On the DUF551 domain-containing protein, the binder covers a surface made mostly of strands and loops, where aromatic and aliphatic side chains lie among glycines, prolines and a few charged groups. The binder is an antibody Fv. All structures and binding effects described here come from prediction, and none has been measured.

Target sequence: MSDWQDIATAPLDGTEILLASIGQTFDGVPVPPRVTLGHYTVGDELLRDAGDCGGACRCPEYEEIEPFWMSWDGGFTDENPPTHWQPLPAPPTE

Starting design: VH: QVQLVQSGAEVKKPGASVKVSCKASGYTFTDKNIHWVRQAPGQGLEWMGWIFPKYGLAKYNEKFKGKATMTSDTSASTAYMELSSLRSDDTAVYYCARIDGGTFGALGYWGQGTTVTVSS VL: DIVMTQSPSTLSASVGDRVTITCKASQSILDFLAWYQQKPGKAPKLLISDASTLQSGVPSRFSGSGSGTEFTLTISSLQPDDFATYFCQQAITFPITFGQGTKLEIK

Modelled complex:
């Protein structure tokens, strides 16, 4: 039943996969398990406007962000990194 | 209780800009993307993009690149969407929304909508 | 982009009727489909996530089924409160896309 693989083996090329964070509930922060659809950030996803106005202005500069795991519902951070992954299920043929 | 409260209706002339706000409460604002969805009068829903507040990273539907700018102010738990160079076909209701935790992409929480009217 | 096509575009029905709305995706979206109800002047309300999971507070007369490319929303016995517009939505791939909507009107 467990198809989950260690995150260290996950694709880093932006492929959409299932991500899980289940190891953090025991090590100092009671963060609930998280399962979501996501990918490792690549390319232009790593560029943000480098404003010093806290988002209140439009600055033309870009700052490059270190890669991380992103999901539709929100990115994974140092406080709750993913621990496991699996590929998306194959489409049904029946 | 998760709640998203948007700024009030706006009437603008072509060529102006508008900035819509979406104040979030009931969860840790920096943990979740805020999505923006528009609905032109009598039309369906169009996803515009999201902002991830923790890193200030926005992802745009290609259709709205250059038109929309999504930002956030984490100290105020507020997301913003600015529309530039307004045209009459930008007249729409603009919603902010958040995905319901435990779902795969379902928008379970919605702001009340902000009507932007662009008329000459 | 994944195109989501709903049918019918408009549906006339009476209270007590069994109503079915369909949604077809241009490519497989597995079961990553949501259904929304929208009344005039209001934000959409999530009814069903993941093709068939009924959201808390949604009446049990609503049900969803399907997977892959074809999905249905069923209202088993239509009530006056159910006259609204219904949208389907996928989020398996960027960008998120919605169906064009099905307006459910009183006959």
């Amino acid at each position: 039943m467990s198809d989950w693989q260690d995150i260290a083996t996950a694709p880093l090329d932006g492929t959409e996969i299932l991500l899980a964070s289940i190891g953090q509930t025991f090590d100092g922060v009671p963060v609930p398990p998280r399962v979501t659809l996501g990918h490792y950030t690549v390319g232009d996803e790593l560029l943000r406007d480098a404003g010093d106005c806290g988002g209140a202005c439009r600055c033309p500069e870009y700052e490059e962000i270190e890669p991380f795991w992103m999901s539709w519902d929100g990115g994974f951070t140092d406080e709750n990194p993913p621990t496991h992954w699996q590929p998306l299920p194959a489409p049904p043929t029946e | 209780q998760v709640q998203l409260v948007q700024s009030g209706a706006e009437v603008k002339k072509p060529g102006a800009s508008v900035k819509v706000s979406c104040k979030a409460s009931g969860y840790t604002f920096t943990d979740k993307n805020i999505h923006w969805v528009r609905q032109a009068p009598g039309q369906g829903l169009e996803w515009m993009g999201w902002i991830f507040p923790k890193y200030g990273l926005a992802k745009y539907n290609e259709k709205f690149k250059g038109k929309a700018t999504m930002t956030s102010d984490t100290s105020a738990s507020t997301a913003y969407m600015e529309l530039s160079s307004l045209r009459s076909d930008d007249t729409a209701v603009y919603y902010c929304a958040r995905i319901d935790g435990g779902t795969f992409g379902a928008l379970g929480y919605w702001g009340q909508g902000t009507t932007v009217t662009v008329s000459s | 982009d994944i195109v989501m096509t709903q049918s019918p575009s408009t549906l006339s029905a009476s209270v007590g009727d069994r109503v079915t709305i369909t949604c077809k995706a241009s490519q497989s979206i597995l079961d990553f489909l949501a259904w929304y109800q929208q009344k005039p002047g209001k934000a959409p309300k999530l009814l069903i996530s993941d093709a068939s999971t009924l959201q808390s507070g949604v009446p049990s007369r609503f049900s969803g089924s399907g997977s892959g490319t074809e999905f249905t929303l069923t209202i088993s016995s239509l009530q006056p409160d159910d006259f609204a517009t219904y949208f389907c939505q996928q989020a398996i791939t960027f960008p998120i896309t919605f169906g064009q909507g099905t307006k459910l009107e009183i006959k």

Binder residues are marked HC for the heavy chain or LC for the light chain, and unmarked residues belong to the target. Numbering runs sequentially along each chain. Each trial is compared with the baseline, the best design up to that point.

Here's what HC F52Q/LC I92L does to the starting design: it sharply lowers predicted affinity. HC F52, in CDR-H2, lies against F68, M70, G74 and G75, while LC I92 only grazes the target. The variant has no reliable pose, so its contacts are unknown. Trading a flat ring for a polar amide on this largely nonpolar patch is the likelier cause, though the edits are not separated.

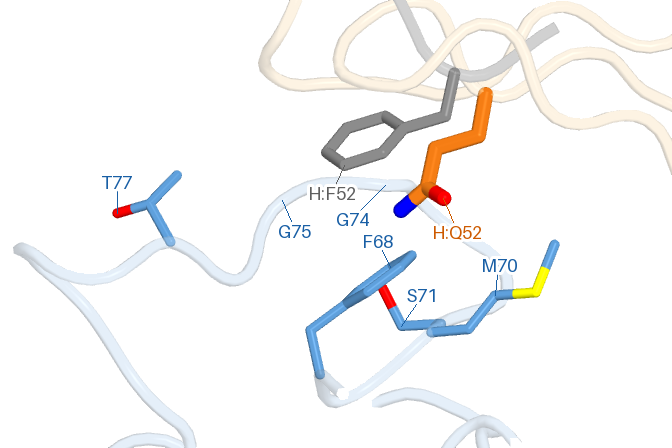
HC F52Q beside F68, M70, G74 and G75, with the old side chain gray, the new one orange and target residues blue. In every panel, a dashed line is a polar contact in that particular model; the text counts only contacts that most of the models share.

If the binder is given LC S28D/L30D, it will likely bind the target far worse. In the baseline, these CDR-L1 residues face a proline-rich loop, with LC L30 resting on P89 and LC S28 brushing P91. The variant cannot be placed with confidence. Two carboxylates would be costly to strip of water, and prolines offer no opposite charge in return.

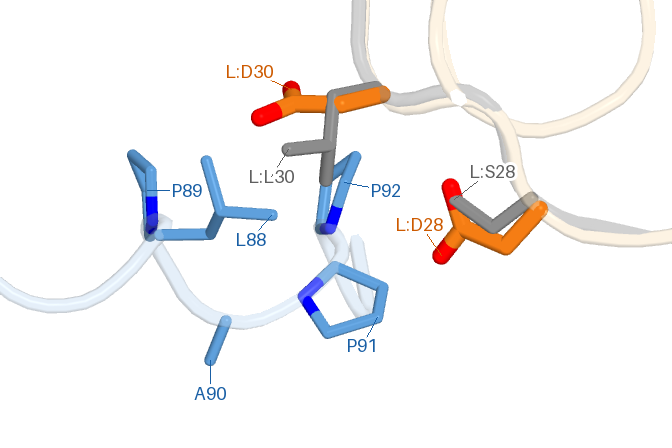
LC S28D/L30D laid onto the baseline pose, near P89, P91 and P92.

With HC F52H/F104K, the predicted association with the target seems to deteriorate. The edits remove one phenyl ring from the F68 and M70 patch and another, in CDR-H3, from T36. Histidine is flat but smaller and more polar than phenylalanine, so it may cover the patch less well. Without a dependable pose, neither edit can be singled out.

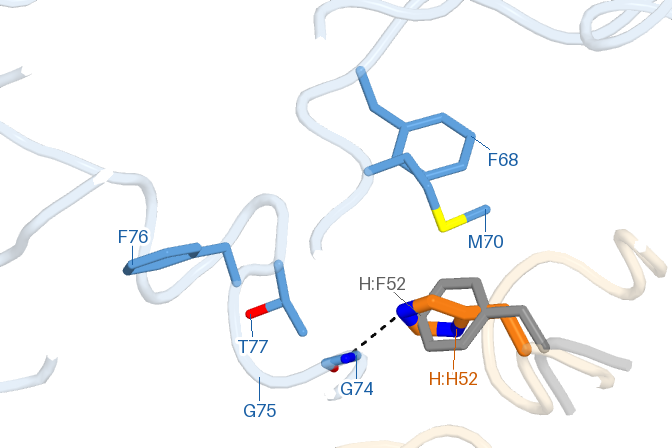
HC F52H beside F68, M70, G74 and G75.

After HC L57W/I99N and LC I92D, the binder is predicted to bind far more loosely. In the baseline, HC L57 meets R48, I65 and F68, HC I99 sits against W72 and D73, and LC I92 lies just within reach of E16. No convincing complex emerges. Crowding by tryptophan, lost hydrophobic cover on W72 and an acid placed near E16 are all plausible costs.

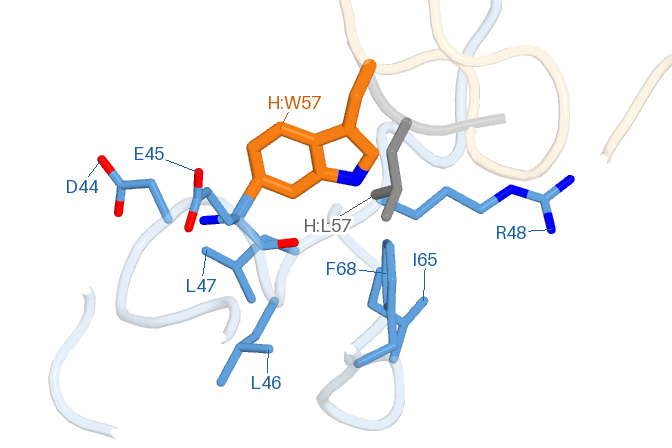
HC L57W near E45, R48, I65 and F68.

As a variant of the baseline, HC D31T/G56D with LC L30V is predicted to be about as effective a binder. HC 31 still only skims D73 and G74, now G75 as well, and HC 56 stays at the fringe of R48. LC V30 keeps the contact with P89, suggesting that a smaller aliphatic group serves there. The edits are not carried forward.

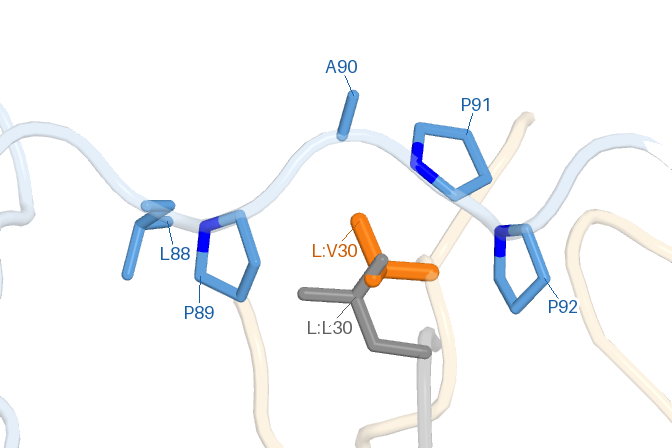
LC L30V beside the target loop from L88 to P92.

Here's what LC F94Y/I96M does to this binder: it raises predicted affinity. In CDR-L3, LC F94 touches only W72, whereas tyrosine also reaches E16 and H39, polar neighbours that may suit its hydroxyl. LC I96 has no consistent contact, but the longer, flexible methionine reaches W72. HC H35, HC W47 and LC A91 also close in on that tryptophan, suggesting a snugger pocket. Both edits enter the baseline.

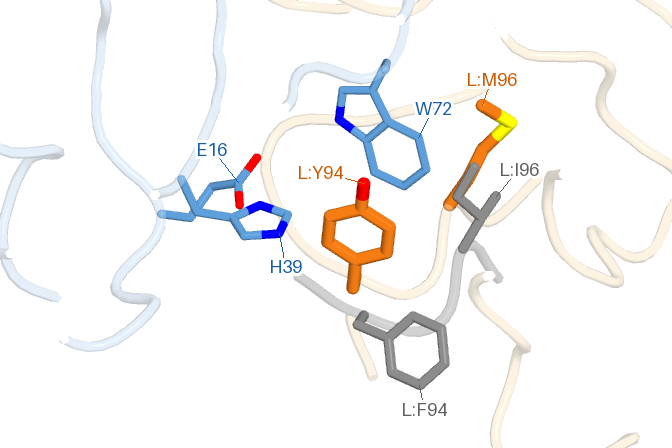
LC F94Y/I96M with E16, H39 and W72.

If the binder is given HC K32S/LC M96I, it is expected to bind the target much worse. HC K32, in CDR-H1, forms a salt bridge with D73 that serine cannot make, and LC 96 returns to a residue that had no steady hold on W72. The variant's pose is uncertain, and either loss could contribute.

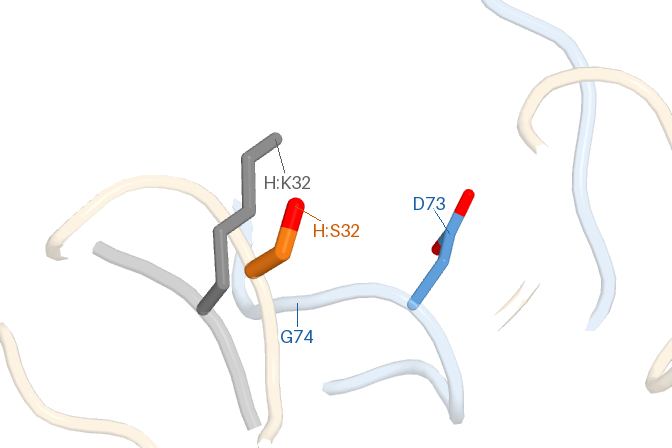
HC K32S beside D73 and G74.

With HC K32Q and LC F32M/Y94M, the modelled association seems to deteriorate severely. Glutamine removes the charge paired with D73. The methionines replace two rings, LC F32 on L18 and L37, and LC Y94 on E16, H39 and W72. No trustworthy pose shows what remains, but flexible chains may be poor substitutes for broad aromatic faces.

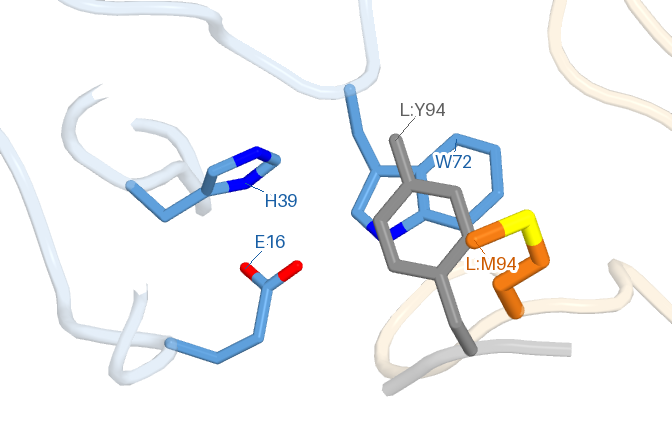
LC Y94M with E16, H39 and W72.

After HC D31S/F104S, the binder is predicted to bind much as before. HC F104 lies along V35, T36 and L37, and serine keeps no lasting contact there, while HC 31 remains peripheral. Elsewhere, HC F52 and HC Y55 now touch T77, and HC K54 hydrogen-bonds to it. The ring at HC 104 may be dispensable, or these gains may offset its loss. The baseline is unchanged.

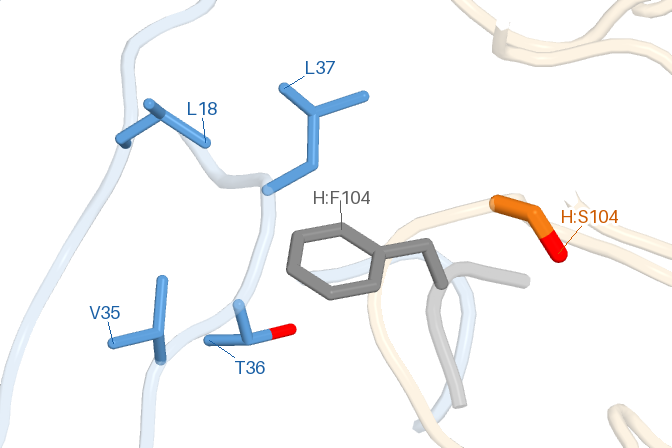
HC F104S opposite L18, V35, T36 and L37.

As a variant of the baseline, HC F104I/LC A91V is a weaker binder in the predictions. HC I104 retains only V35. LC A91 nestles against W72 and hydrogen-bonds to it through its own backbone, but valine hardly reaches it, and HC H35, HC W47 and HC W50 lose their packing there too. Since the previous trial tolerates a larger cut at HC 104, the branched valine probably disturbs the W72 pocket.

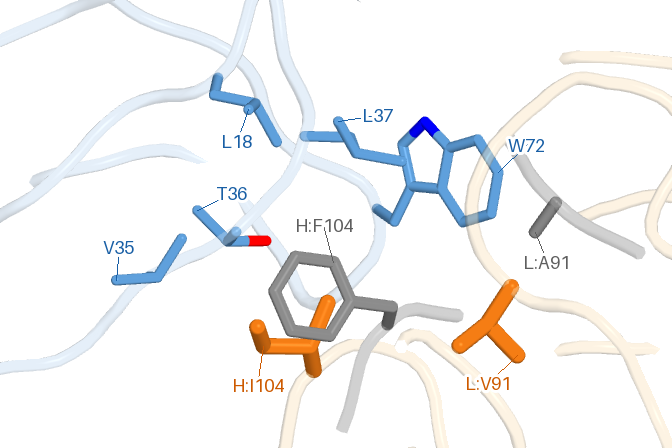
HC F104I/LC A91V with V35, T36, L37 and W72.

Here's what LC L30E/Y94A does to this binder: it greatly lowers computed affinity. Glutamate puts a charge where leucine rests on P89, and alanine is too short to span E16, H39 and W72 as tyrosine does. The new contacts cannot be assigned reliably, but an acid by the proline loop and a gap beside W72 could both hurt.

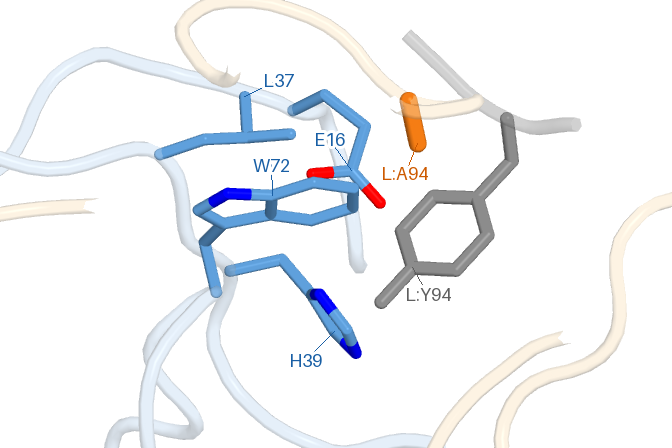
LC Y94A near E16, L37, H39 and W72.

If the binder is given HC W50Y/Y55R, it is expected to bind the target better. HC Y50 keeps the contacts with M70 and W72 using a smaller ring. HC R55 still lies on I65 and F68 and adds a hydrogen bond to the E66 backbone. Farther away, the HC F104 backbone bonds to T36, LC Q27 meets P92 and LC I92 meets P89, so the gain may reflect better overall seating. Both edits are carried forward.

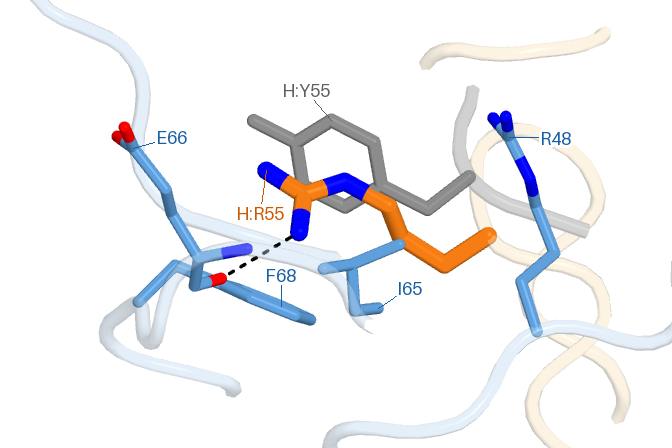
HC Y55R with R48, I65, E66 and F68.

With HC K32Y/LC Y94F, the computed association seems to deteriorate steeply. The salt bridge to D73 gives way to a tyrosine that only grazes R34, D73 and G74. Without its hydroxyl, LC 94 loses E16 and merely brushes L37 and W72. HC F52 also slips off G75, and the bond to T36 goes. New contacts, including a salt bridge from HC K59 to E16, apparently cannot compensate, and the baseline stands.

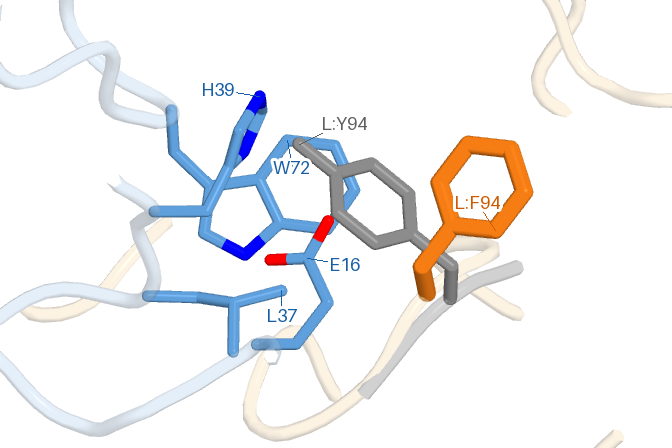
LC Y94F near E16, L37, H39 and W72.

After HC R55Y/F104K and LC Y94K, the binder is predicted to bind tighter. LC K94 stays against E16 and W72 and adds a salt bridge to E16, a sensible use of a hydrocarbon stem with a charged tip. HC Y55 gives up the E66 bond but touches R48 alongside I65 and F68. HC K104 keeps only V35 from a broad set of contacts, while LC F32 picks up L18 and T36 and HC K59 pairs with E45. The new charge pairs may drive the gain, though no edit is isolated. All three join the baseline.

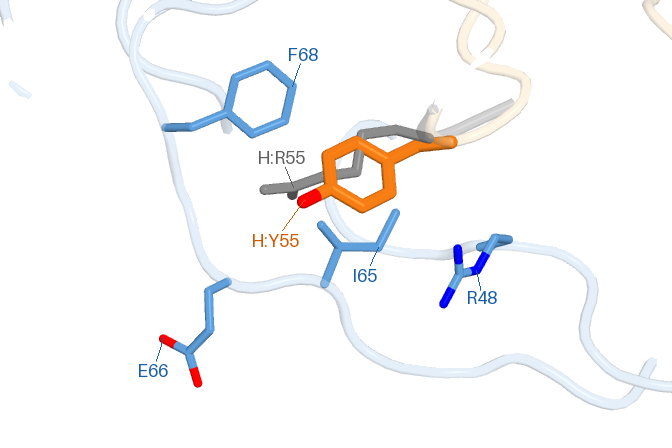
HC R55Y with R48, I65, E66 and F68.

As a variant of the baseline, HC F52R/L57V is predicted to be a far weaker binder. HC R52 retains F68, M70 and G74, loses G75 and hydrogen-bonds to the backbones of G74 and F76. HC V57 touches E45 and M70 just as leucine does, while LC K94 loses its packing against E16. These contacts hardly explain so large a drop, although burying a charge at HC 52 might.

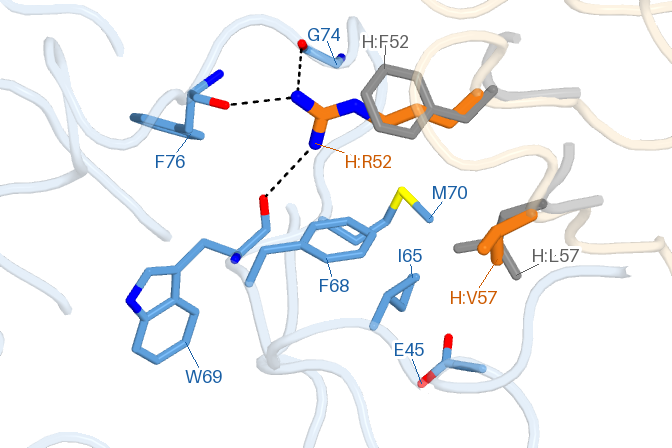
HC F52R/L57V with E45, F68, M70, G74 and F76.

Here's what HC G105L with LC A91K/M96Y does to this binder: it lowers predicted affinity by a wide margin. All three positions border W72, with HC G105 just reaching it and LC A91 and LC M96 pressed against it. Each edit adds bulk, and one adds charge. The variant finds no reliable pose, plausibly because the tryptophan no longer has room.

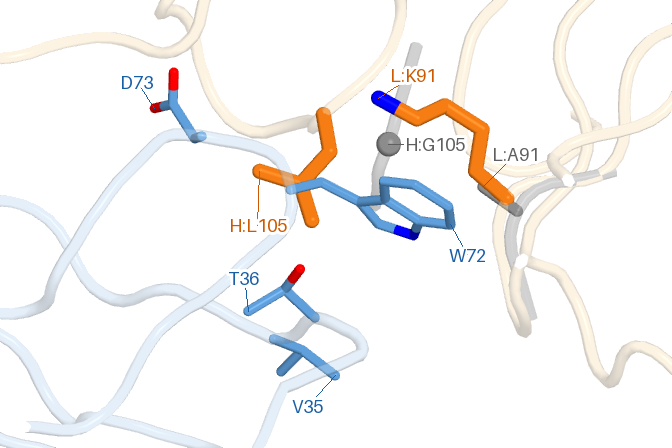
HC G105L/LC A91K laid onto the baseline pose, near V35, T36, W72 and D73.

The best design overall is the start with HC W50Y/F104K and LC F94K/I96M. It is predicted to bind far better than the start, and its interface is modelled with confidence.

Final design: VH: QVQLVQSGAEVKKPGASVKVSCKASGYTFTDKNIHWVRQAPGQGLEWMGYIFPKYGLAKYNEKFKGKATMTSDTSASTAYMELSSLRSDDTAVYYCARIDGGTKGALGYWGQGTTVTVSS VL: DIVMTQSPSTLSASVGDRVTITCKASQSILDFLAWYQQKPGKAPKLLISDASTLQSGVPSRFSGSGSGTEFTLTISSLQPDDFATYFCQQAITKPMTFGQGTKLEIK

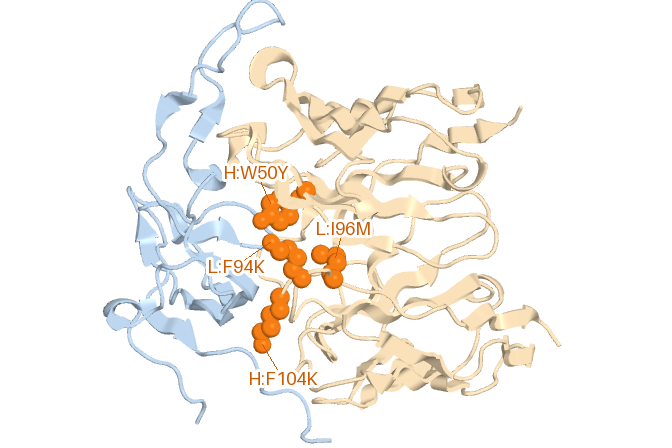
The whole final complex, with the target pale blue, the binder pale orange and side chains that differ from the start as orange spheres.

The predictions favor a binder that encloses W72 closely without crowding it. HC H35, HC W47, HC Y50, HC I99, LC A91, LC K94 and LC M96 line this pocket, while HC N33 and HC H35 hydrogen-bond to the target backbone. A small residue at LC 91 and methionine at LC 96 appear to suit it best among those tried. Nearby acids favor lysine partners: HC K32 for D73, LC K94 for E16 and HC K59 for E45. Tyrosine also serves at LC 94, where reaching both E16 and W72 seems to matter.

Beyond the pocket, the predictions favor phenylalanine at HC 52, over F68, M70 and the glycine pair, and leucine or valine at LC 30 against P89. HC 31, HC 55 and HC 104 look more permissive. The changes to avoid are polar or charged replacements at HC 52, loss of the lysine at HC 32, acids facing the proline loop and larger side chains at LC 91. Every trial combines edits, so these preferences for individual positions remain inferences.